# Designing a minibinder for a polymerase/histidinol phosphatase N-terminal domain

The surface this binder covers combines aromatic loops with a helix bearing leucines, a tryptophan and several arginines. It belongs to a polymerase/histidinol phosphatase N-terminal domain-containing protein, and it offers both greasy patches and positive charge.

Target sequence: MFTVDLHAHTRFFHGFRGEPTPYDPVGARLLALWGRRSGLDGIALTNHDYYSPFDGATGEPQFIPGIEVTTTVGHLLVVGPDPPRRTVPGESTPEEVVSRAHGNGCAAIIAHPYRRSRVRESDADFDAVEINGKHPDNAERVRALSESLGIPVVGGSDAHYPFEVGRTVTRIEAAELTPETVVTAIREGAVSVDVRDSRVDELMRTGYGCVHRYL

Starting binder, 94 residues: QSLEERFEEIKEKIKNADTKEDYKEIFEELKEVFQEILDSLDSDDKDAKDLKELFEIYKEEFEKEMSSDSDPSDPDIKEVLLNMVLNAKAFAFN

Predicted structure:
Amino acid sequence: MFTVDLHAHTRFFHGFRGEPTPYDPVGARLLALWGRRSGLDGIALTNHDYYSPFDGATGEPQFIPGIEVTTTVGHLLVVGPDPPRRTVPGESTPEEVVSRAHGNGCAAIIAHPYRRSRVRESDADFDAVEINGKHPDNAERVRALSESLGIPVVGGSDAHYPFEVGRTVTRIEAAELTPETVVTAIREGAVSVDVRDSRVDELMRTGYGCVHRYL
Amino acid sequence: QSLEERFEEIKEKIKNADTKEDYKEIFEELKEVFQEILDSLDSDDKDAKDLKELFEIYKEEFEKEMSSDSDPSDPDIKEVLLNMVLNAKAFAFN
Repeated sequence: MFTVDLHAHTRFFHGFRGEPTPYDPVGARLLALWGRRSGLDGIALTNHDYYSPFDGATGEPQFIPGIEVTTTVGHLLVVGPDPPRRTVPGESTPEEVVSRAHGNGCAAIIAHPYRRSRVRESDADFDAVEINGKHPDNAERVRALSESLGIPVVGGSDAHYPFEVGRTVTRIEAAELTPETVVTAIREGAVSVDVRDSRVDELMRTGYGCVHRYL
Repeated sequence: QSLEERFEEIKEKIKNADTKEDYKEIFEELKEVFQEILDSLDSDDKDAKDLKELFEIYKEEFEKEMSSDSDPSDPDIKEVLLNMVLNAKAFAFN
């Protein structure tokens, strides 16, 4: 049993761009620190429209390759051994993203399906739906969607600050933790979601708005 | 003065800062805050190790930004200091 956060960002400084930054390695180190404190075995690096491999130490938690793709109608997470390195925001349909993800041995996950998203309406072969740590109150709706589509539920924090990592996680049944075993476990439904304490979210909500507004 | 009040004062100093001297003063104050938190922990404690690692990550990033040729009013330096405050606050109150 492994505890994995399938949705996290390394960009804490430099706004929203579909390009790697020199700060991504710092973000990854911070996610690793806070991930260890949260008891994580793995973290998927799912930046908006790019994947940048982390070349540093590969101890615990393990990083899983990924990308959060901005499709024509909302976000998809692509996680696995070979995600796209870069995507153009709003260019690809969910169907095109899923087809490419599967061709590369990756899983395609509907990100926060009830938050500015119509991805759930697409006729694509999705692998899972996400209960998102920013919107834990949608958990019941997401579970109903999972039943309707016949695919499992997964969890991700959607961390935009490193201390948010681990607030919603996926428990993975596998013999070992690799990008490939993550994909297999999702497709086999050998996964479950754990929604954790939201104290960090509450502490940061008021500060987050103020800091970003004045910077 | 409580630690929460001190963090709020430091955030205001960052907002109003505009020179490399200002940034150095703020960083030194944050270093003092980290040391005070660290002094409340056992030196062999996992929390002490994590706090030291957190500080070293931000020290390295701050030193990199301060050595660049960029404008002293560069928002990247302010973002490093603000993230340092937020991470210290999350550490202290979690």

The binder meets the target mainly through helices 3 and 4. All structures and effects on binding here are computed from a structure prediction model's view of the interface, not measured. Each design mutates the working design, the best so far, and is compared with it.

## Design 1: Leu82, Asn83 and Ala90

Helix 4 takes Leu82 to Ala, Asn83 to Val and Ala90 to Thr. On the target, Leu82 rests on Val211, Asn83 on Phe12 and Tyr161, and Ala90 on Trp34 and Phe163.

Predicted affinity falls sharply, and the model cannot place the binder reliably. Shrinking the leucine may cost packing, and the β-branched replacements may strain the helix, but their effects cannot be separated.

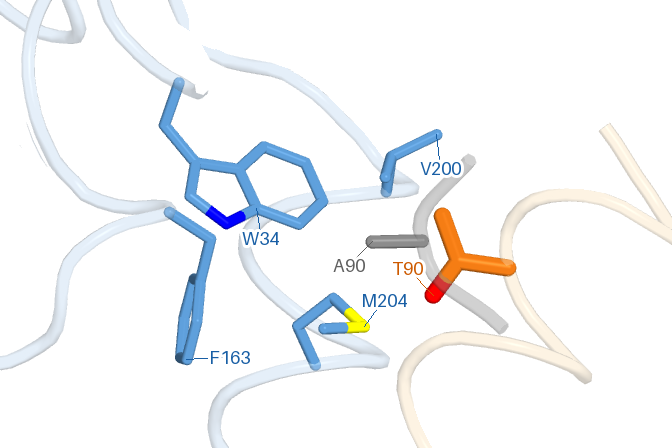
Ala90 to Thr near target Trp34 and Phe163, with the old side chain gray, the new one orange and target residues blue. Only one of the repeated predictions is pictured each time, with dashes for its possible hydrogen bonds; only those that persist from model to model count as bonds in the text.

## Design 2: Asp50, Asp76 and Phe91

The mutations are Asp50 to Trp, Asp76 to Asn and Phe91 to Glu. Asp50 in helix 3 forms a salt bridge with target Arg37, which Phe91 in helix 4 also leans on. Asp76, in a loop, grazes target His14.

This design is far less likely to bind, by the model, and has no dependable pose. Replacing both an acidic and an aromatic partner of Arg37 is a plausible cause.

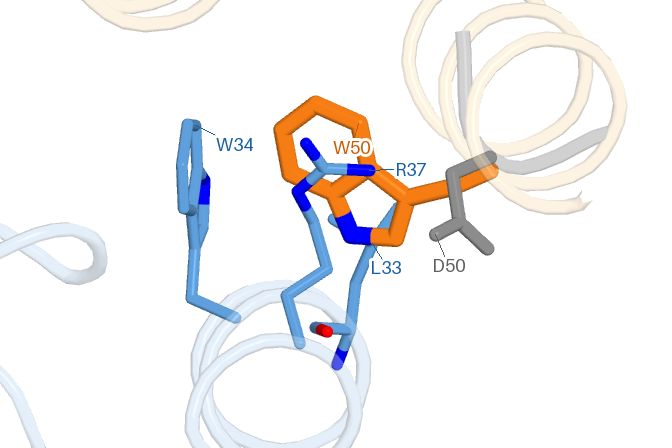
Asp50 to Trp, overlaid on the earlier pose, near target Leu33, Trp34 and Arg37.

## Design 3: Glu61 and Asn87

Glu61 to Asn alters a helix 3 residue that brushes target Val26. Asn87 to Gly removes a helix 4 side chain that hydrogen-bonds to target Trp34 and lies against it and Phe163.

The calculation strongly disfavors the pair, leaving the binder's placement uncertain. Both replacements are poorer helix formers, which may contribute.

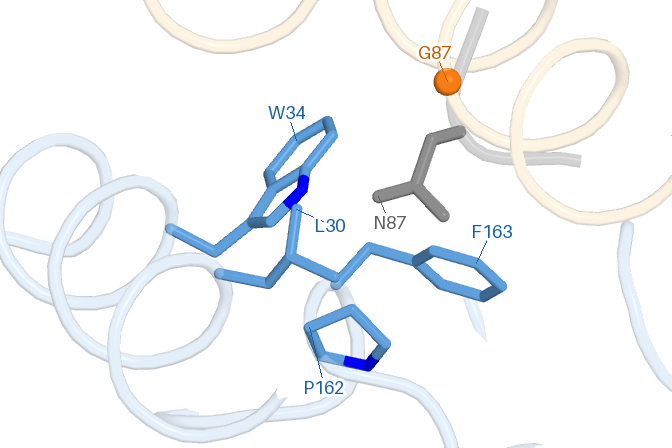
Asn87 to Gly, overlaid on the earlier pose, near target Trp34 and Phe163.

## Design 4: Glu53, Ala90 and Asn94

Here the mutations are Glu53 to Val, Ala90 to Met and Asn94 to Asp. Glu53 in helix 3 lies on target Leu33 and pairs with Arg36. Ala90 faces target Trp34 and Phe163, while terminal Asn94 skims Arg199 and Val200.

The result is computed to be very unfavorable, and no convincing pose emerges. Valine cannot keep the salt bridge, and methionine may crowd the aromatic rings.

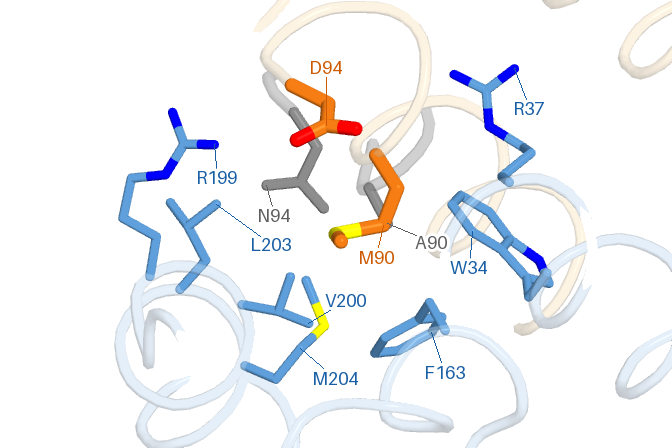
Ala90 to Met and Asn94 to Asp, overlaid on the earlier pose, near target Trp34, Phe163 and Arg199.

## Design 5: Glu65 and Ala90

Glu65 to Ala changes a helix 3 residue with no lasting target contact. Ala90 to Val adds bulk against target Trp34 and Phe163.

Predicted affinity holds about level, so the starting binder remains the working design. Val90 keeps both aromatic partners and reaches target Val200, while binder Leu82 leaves target Val211. There seems to be room for a small branched side chain.

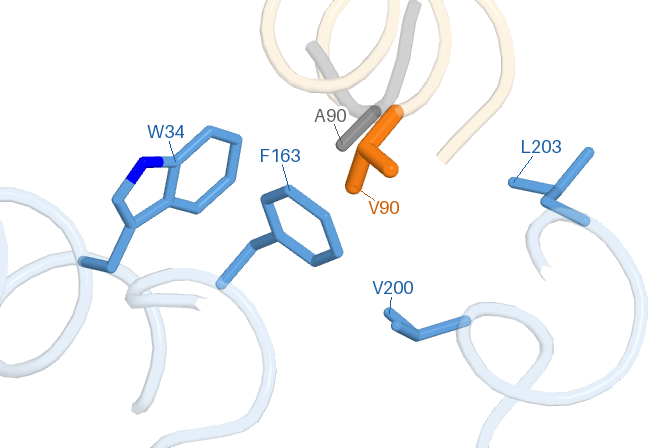
Ala90 to Val among target Trp34, Phe163, Val200 and Leu203.

## Design 6: Ile57 and Asp76

Two conservative mutations come together, Ile57 to Leu and Asp76 to Glu. Ile57 in helix 3 sits on target Arg29 and Leu30, and Asp76 is at the edge of target His14.

By the model, binding becomes much less likely. Leu57 keeps the same partners and Glu76 settles against target Phe16, so the contacts do not explain the loss.

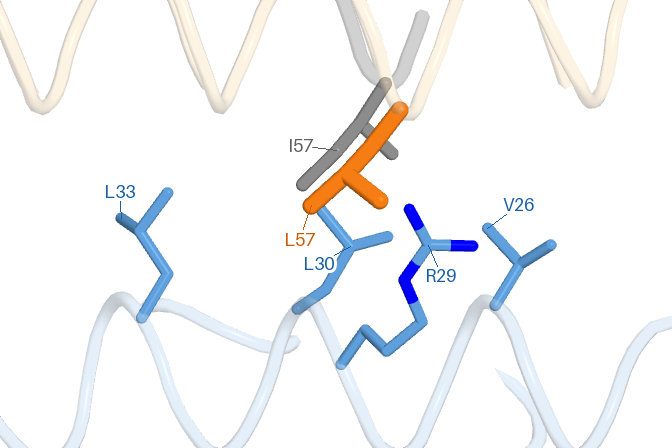
Ile57 to Leu beside target Val26, Arg29, Leu30 and Leu33.

## Design 7: Glu65 and Ala90

Glu65 to Gly, away from the target, accompanies Ala90 to Val, at the contact with target Trp34 and Phe163.

The calculation shows no real preference, and neither mutation is kept. Val90 again meets both rings, and binder Tyr58 picks up target Phe13. Valine's tolerance here suggests that branching at position 90 does not alone explain design 1.

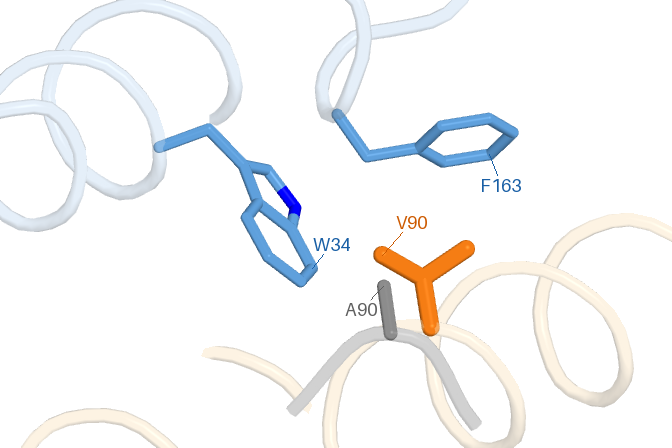
Ala90 to Val against target Trp34 and Phe163.

## Design 8: Lys46 and Asn87

Lys46 to Gln removes a helix 3 charge that just reaches target Arg36. Asn87 to Gly gives up the hydrogen bond to target Trp34 and the packing against it and Phe163.

Predicted affinity is essentially unchanged, and the working design stays. Gly87 only brushes the rings and Gln46 makes no lasting contact, but binder Asp50 gains a salt bridge to target Arg36. That may compensate, or the loss in design 3 may owe more to the Glu61 mutation.

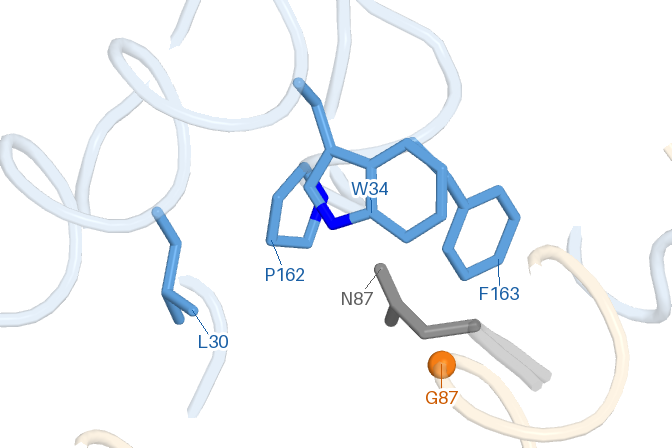
Asn87 to Gly near target Leu30, Trp34, Pro162 and Phe163.

## Design 9: Lys11, Lys46 and Asn83

This design combines Lys11 to Arg in helix 1, Lys46 to Tyr and Asn83 to His. The lysines lightly touch target Gly207 and Arg36, respectively, and Asn83 rests on target Phe12 and Tyr161.

It is about as likely to bind as before, by the model, and is set aside. His83 adds target Phe13, Arg11 on the binder grazes target Val211, and Tyr46 has no stable partner. The aromatic patch apparently accepts a larger residue at 83.

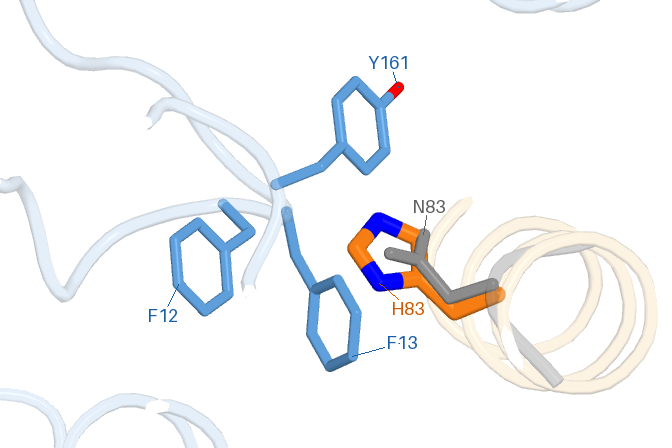
Asn83 to His against target Phe12, Phe13 and Tyr161.

## Design 10: Ile57, Glu79 and Leu82

The mutations are Ile57 to Glu, Glu79 to Met and Leu82 to Ile. Ile57 covers target Arg29 and Leu30, while in helix 4 Glu79 meets target Leu215 and Leu82 meets Val211.

Predicted affinity drops steeply, with no trustworthy pose. Putting a charge against target Leu30 may be costly, though the helix 4 mutations could also be responsible.

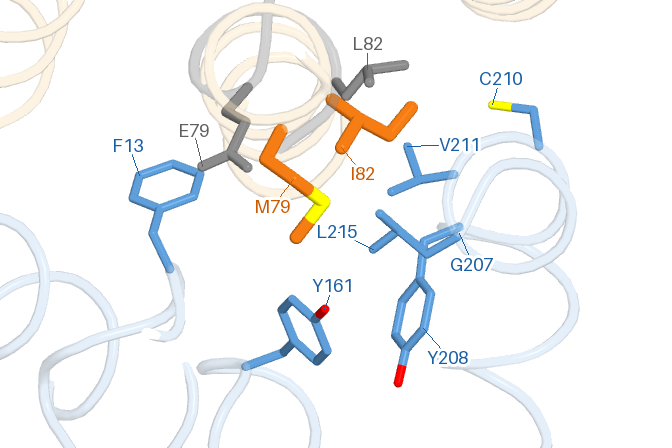
Glu79 to Met and Leu82 to Ile near target Phe13, Val211 and Leu215.

## Design 11: Leu82, Met84 and Asn94

Leu82 to Met changes the contact with target Val211, and Met84 to Ala trims a helix 4 residue outside the interface. Asn94 to Gln lengthens the terminal side chain that skims target Arg199 and Val200.

The calculation strongly favors this set, which becomes the working design. The binder shifts: Met82 lies on target His14 and Phe16, and Gln94 hydrogen-bonds to target Arg37. Binder Leu54, Lys78 and Asn83 gain target Leu33, Phe16 and Tyr23, respectively, although binder Leu86 and Asn87 lose some aromatic packing. The longer side chains may support the new seating, but no mutation is tested alone.

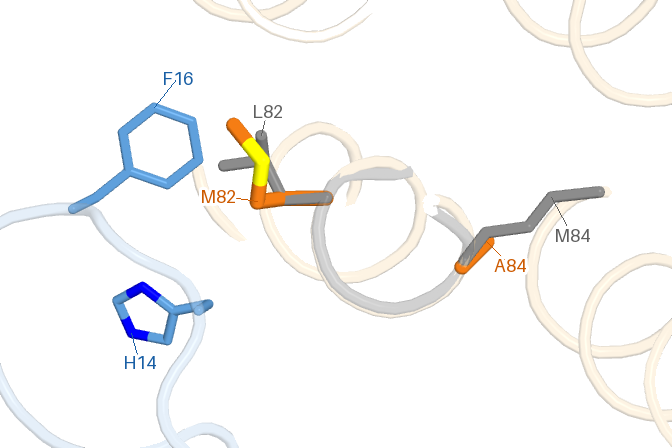
Leu82 to Met and Met84 to Ala, with the old binder overlaid on the new pose and target His14 and Phe16 shown.

## Design 12: Glu53, Glu79 and Val80

Glu53 to Leu removes the acid that pairs with target Arg36 and lies on Leu33. Glu79 to Ala and Val80 to Ile alter helix 4, where Glu79 now meets target His14 and Val80 grazes Tyr23.

These mutations are computed to be highly unfavorable, and the pose is unresolved. As in design 4, a hydrophobic residue at 53 cannot pair with the arginine, a possible shared cause.

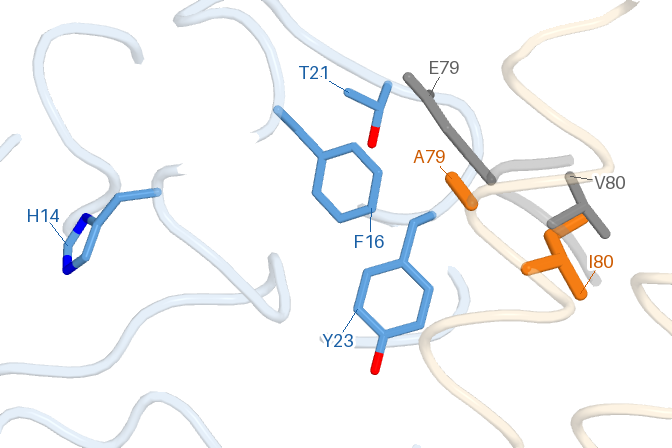
Glu79 to Ala and Val80 to Ile near target His14, Phe16 and Tyr23.

## Design 13: Lys15, Glu53 and Glu79

Lys15 to Ser shortens a helix 1 residue just touching target Phe16. Glu53 to Arg reverses the charge facing target Arg36, and Glu79 to Asp shortens the side chain on target His14.

Predicted affinity falls a long way. Arg53 keeps target Leu33 but loses the salt bridge, Asp79 meets target Phe13, and Ser15 skims Tyr214. The shifted pose also brings binder Lys46 close to target Arg36, so repulsion probably contributes.

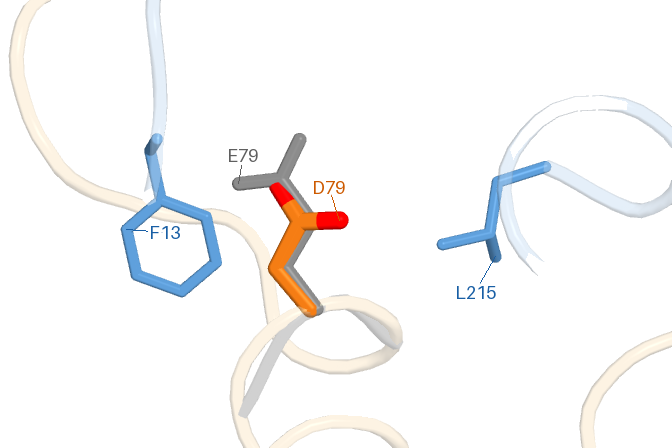
Glu79 to Asp, with the old binder overlaid on the new pose, near target Phe13 and Leu215.

## Design 14: Tyr58 and Asn83

Tyr58 to His changes the helix 3 ring on target Leu30. Asn83 to Met replaces an amide that now rests on target Tyr23.

The pair is more likely to bind, by the model, and both mutations are carried forward. The pose shifts again. His58 keeps target Leu30, while Met83 nestles among target Phe12, Phe13, Tyr161 and Pro162. Binder Leu86 regains target Phe163, though Met82 leaves target His14. Flexible, nonpolar methionine plausibly suits the aromatic cluster, but His58 may share the credit.

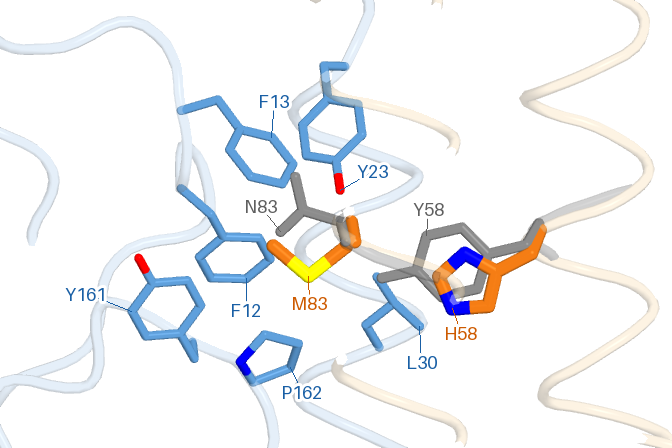
Asn83 to Met and Tyr58 to His, with the old binder overlaid on the new pose, near target Phe12, Phe13, Leu30 and Tyr161.

## Design 15: Arg6, Lys64 and Lys89

The mutations are Arg6 to Lys in helix 1, Lys64 to Arg in helix 3 and Lys89 to Ile in helix 4. Only Lys64 reaches the target, brushing Pro22.

Predicted affinity rises, making this the working design. Arg64 lies against target Pro22, Ile89 grazes Leu203, and Lys6 stays clear. Binder Ser73 gains a backbone hydrogen bond to target Arg11, and binder Glu61 and Asn87 pack against target Val26 and Phe163, respectively. Small gains around the rim may add up.

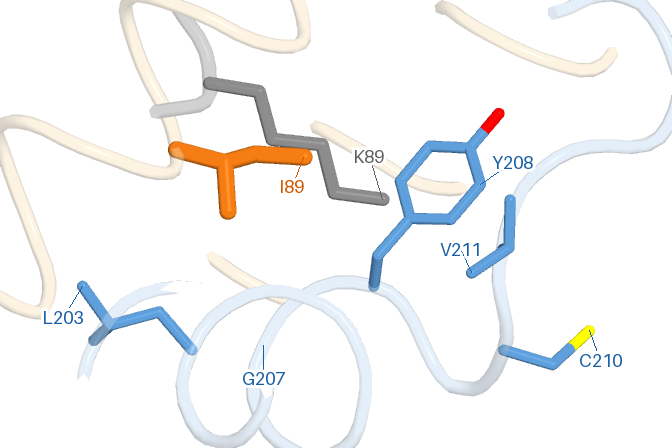
Lys89 to Ile near target Leu203, Gly207 and Tyr208.

## Design 16: Leu54, Phe91 and Gln94

Leu54 to Ile alters the helix 3 contact with target Leu33. Phe91 to Leu removes a ring lying on target Trp34 and Arg37, and Gln94 to Leu removes a hydrogen bond to that arginine.

The calculation heavily disfavors the combination. The binder moves, Ile54 slides to target Arg29 and Leu30, Leu91 loses steady contact, and Leu94 only skims target Arg37. Binder Asp50 also loses its salt bridge there, suggesting that the network around this arginine helps hold the pose.

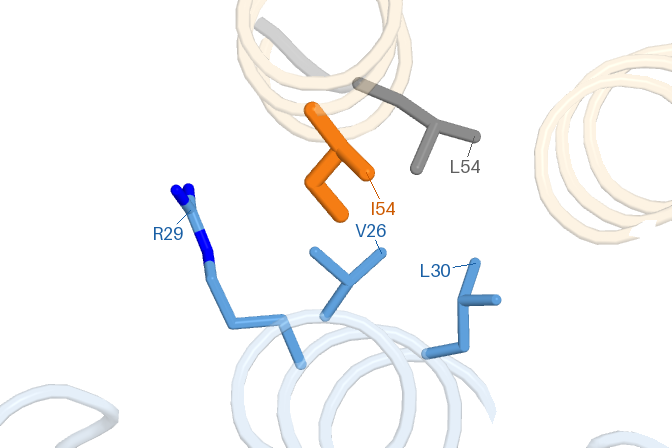
Leu54 to Ile, with the old binder overlaid on the new pose, near target Val26, Arg29 and Leu30.

## The best design and what the target wants

Design 15 is the best overall, with a confidently modelled interface and a predicted affinity far above the start. It carries Arg6 to Lys, Tyr58 to His, Lys64 to Arg, Leu82 to Met, Asn83 to Met, Met84 to Ala, Lys89 to Ile and Asn94 to Gln.

Final sequence: QSLEEKFEEIKEKIKNADTKEDYKEIFEELKEVFQEILDSLDSDDKDAKDLKELFEIHKEEFEREMSSDSDPSDPDIKEVLMMAVLNAIAFAFQ

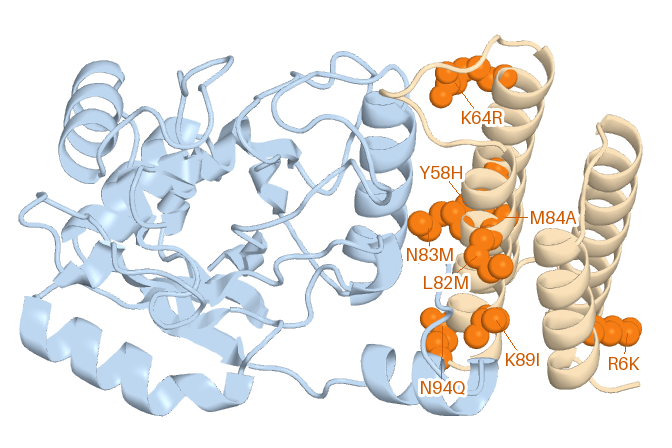
The final complex, with the target pale blue, the binder pale orange and side chains that differ from the start as orange spheres.

Along helix 3, the predictions favor acids facing the target's arginines: binder Asp47 and Asp50 for Arg37, Glu53 for Arg36, and Glu60 for Arg29. Between them, binder Leu54, Ile57 and His58 cover target Leu33 and Leu30. Binder Arg64 and the loop from Pro72 to Pro75 meet the target around Phe16, Thr21 and Pro22.

Along helix 4, they favor nonpolar packing on the target's aromatics: binder Met83 in the Phe12 and Tyr161 cluster, Leu86 on Phe163, and a small residue, alanine or valine, at 90 against Trp34. An aromatic at binder position 91 and a hydrogen-bonding residue at 94 complete the surroundings of target Arg37.

The predictions argue against replacing the acids at 50 and 53, putting charge at 57, or giving up Phe91. Each of those changes comes with other mutations, so these cautions remain inferences.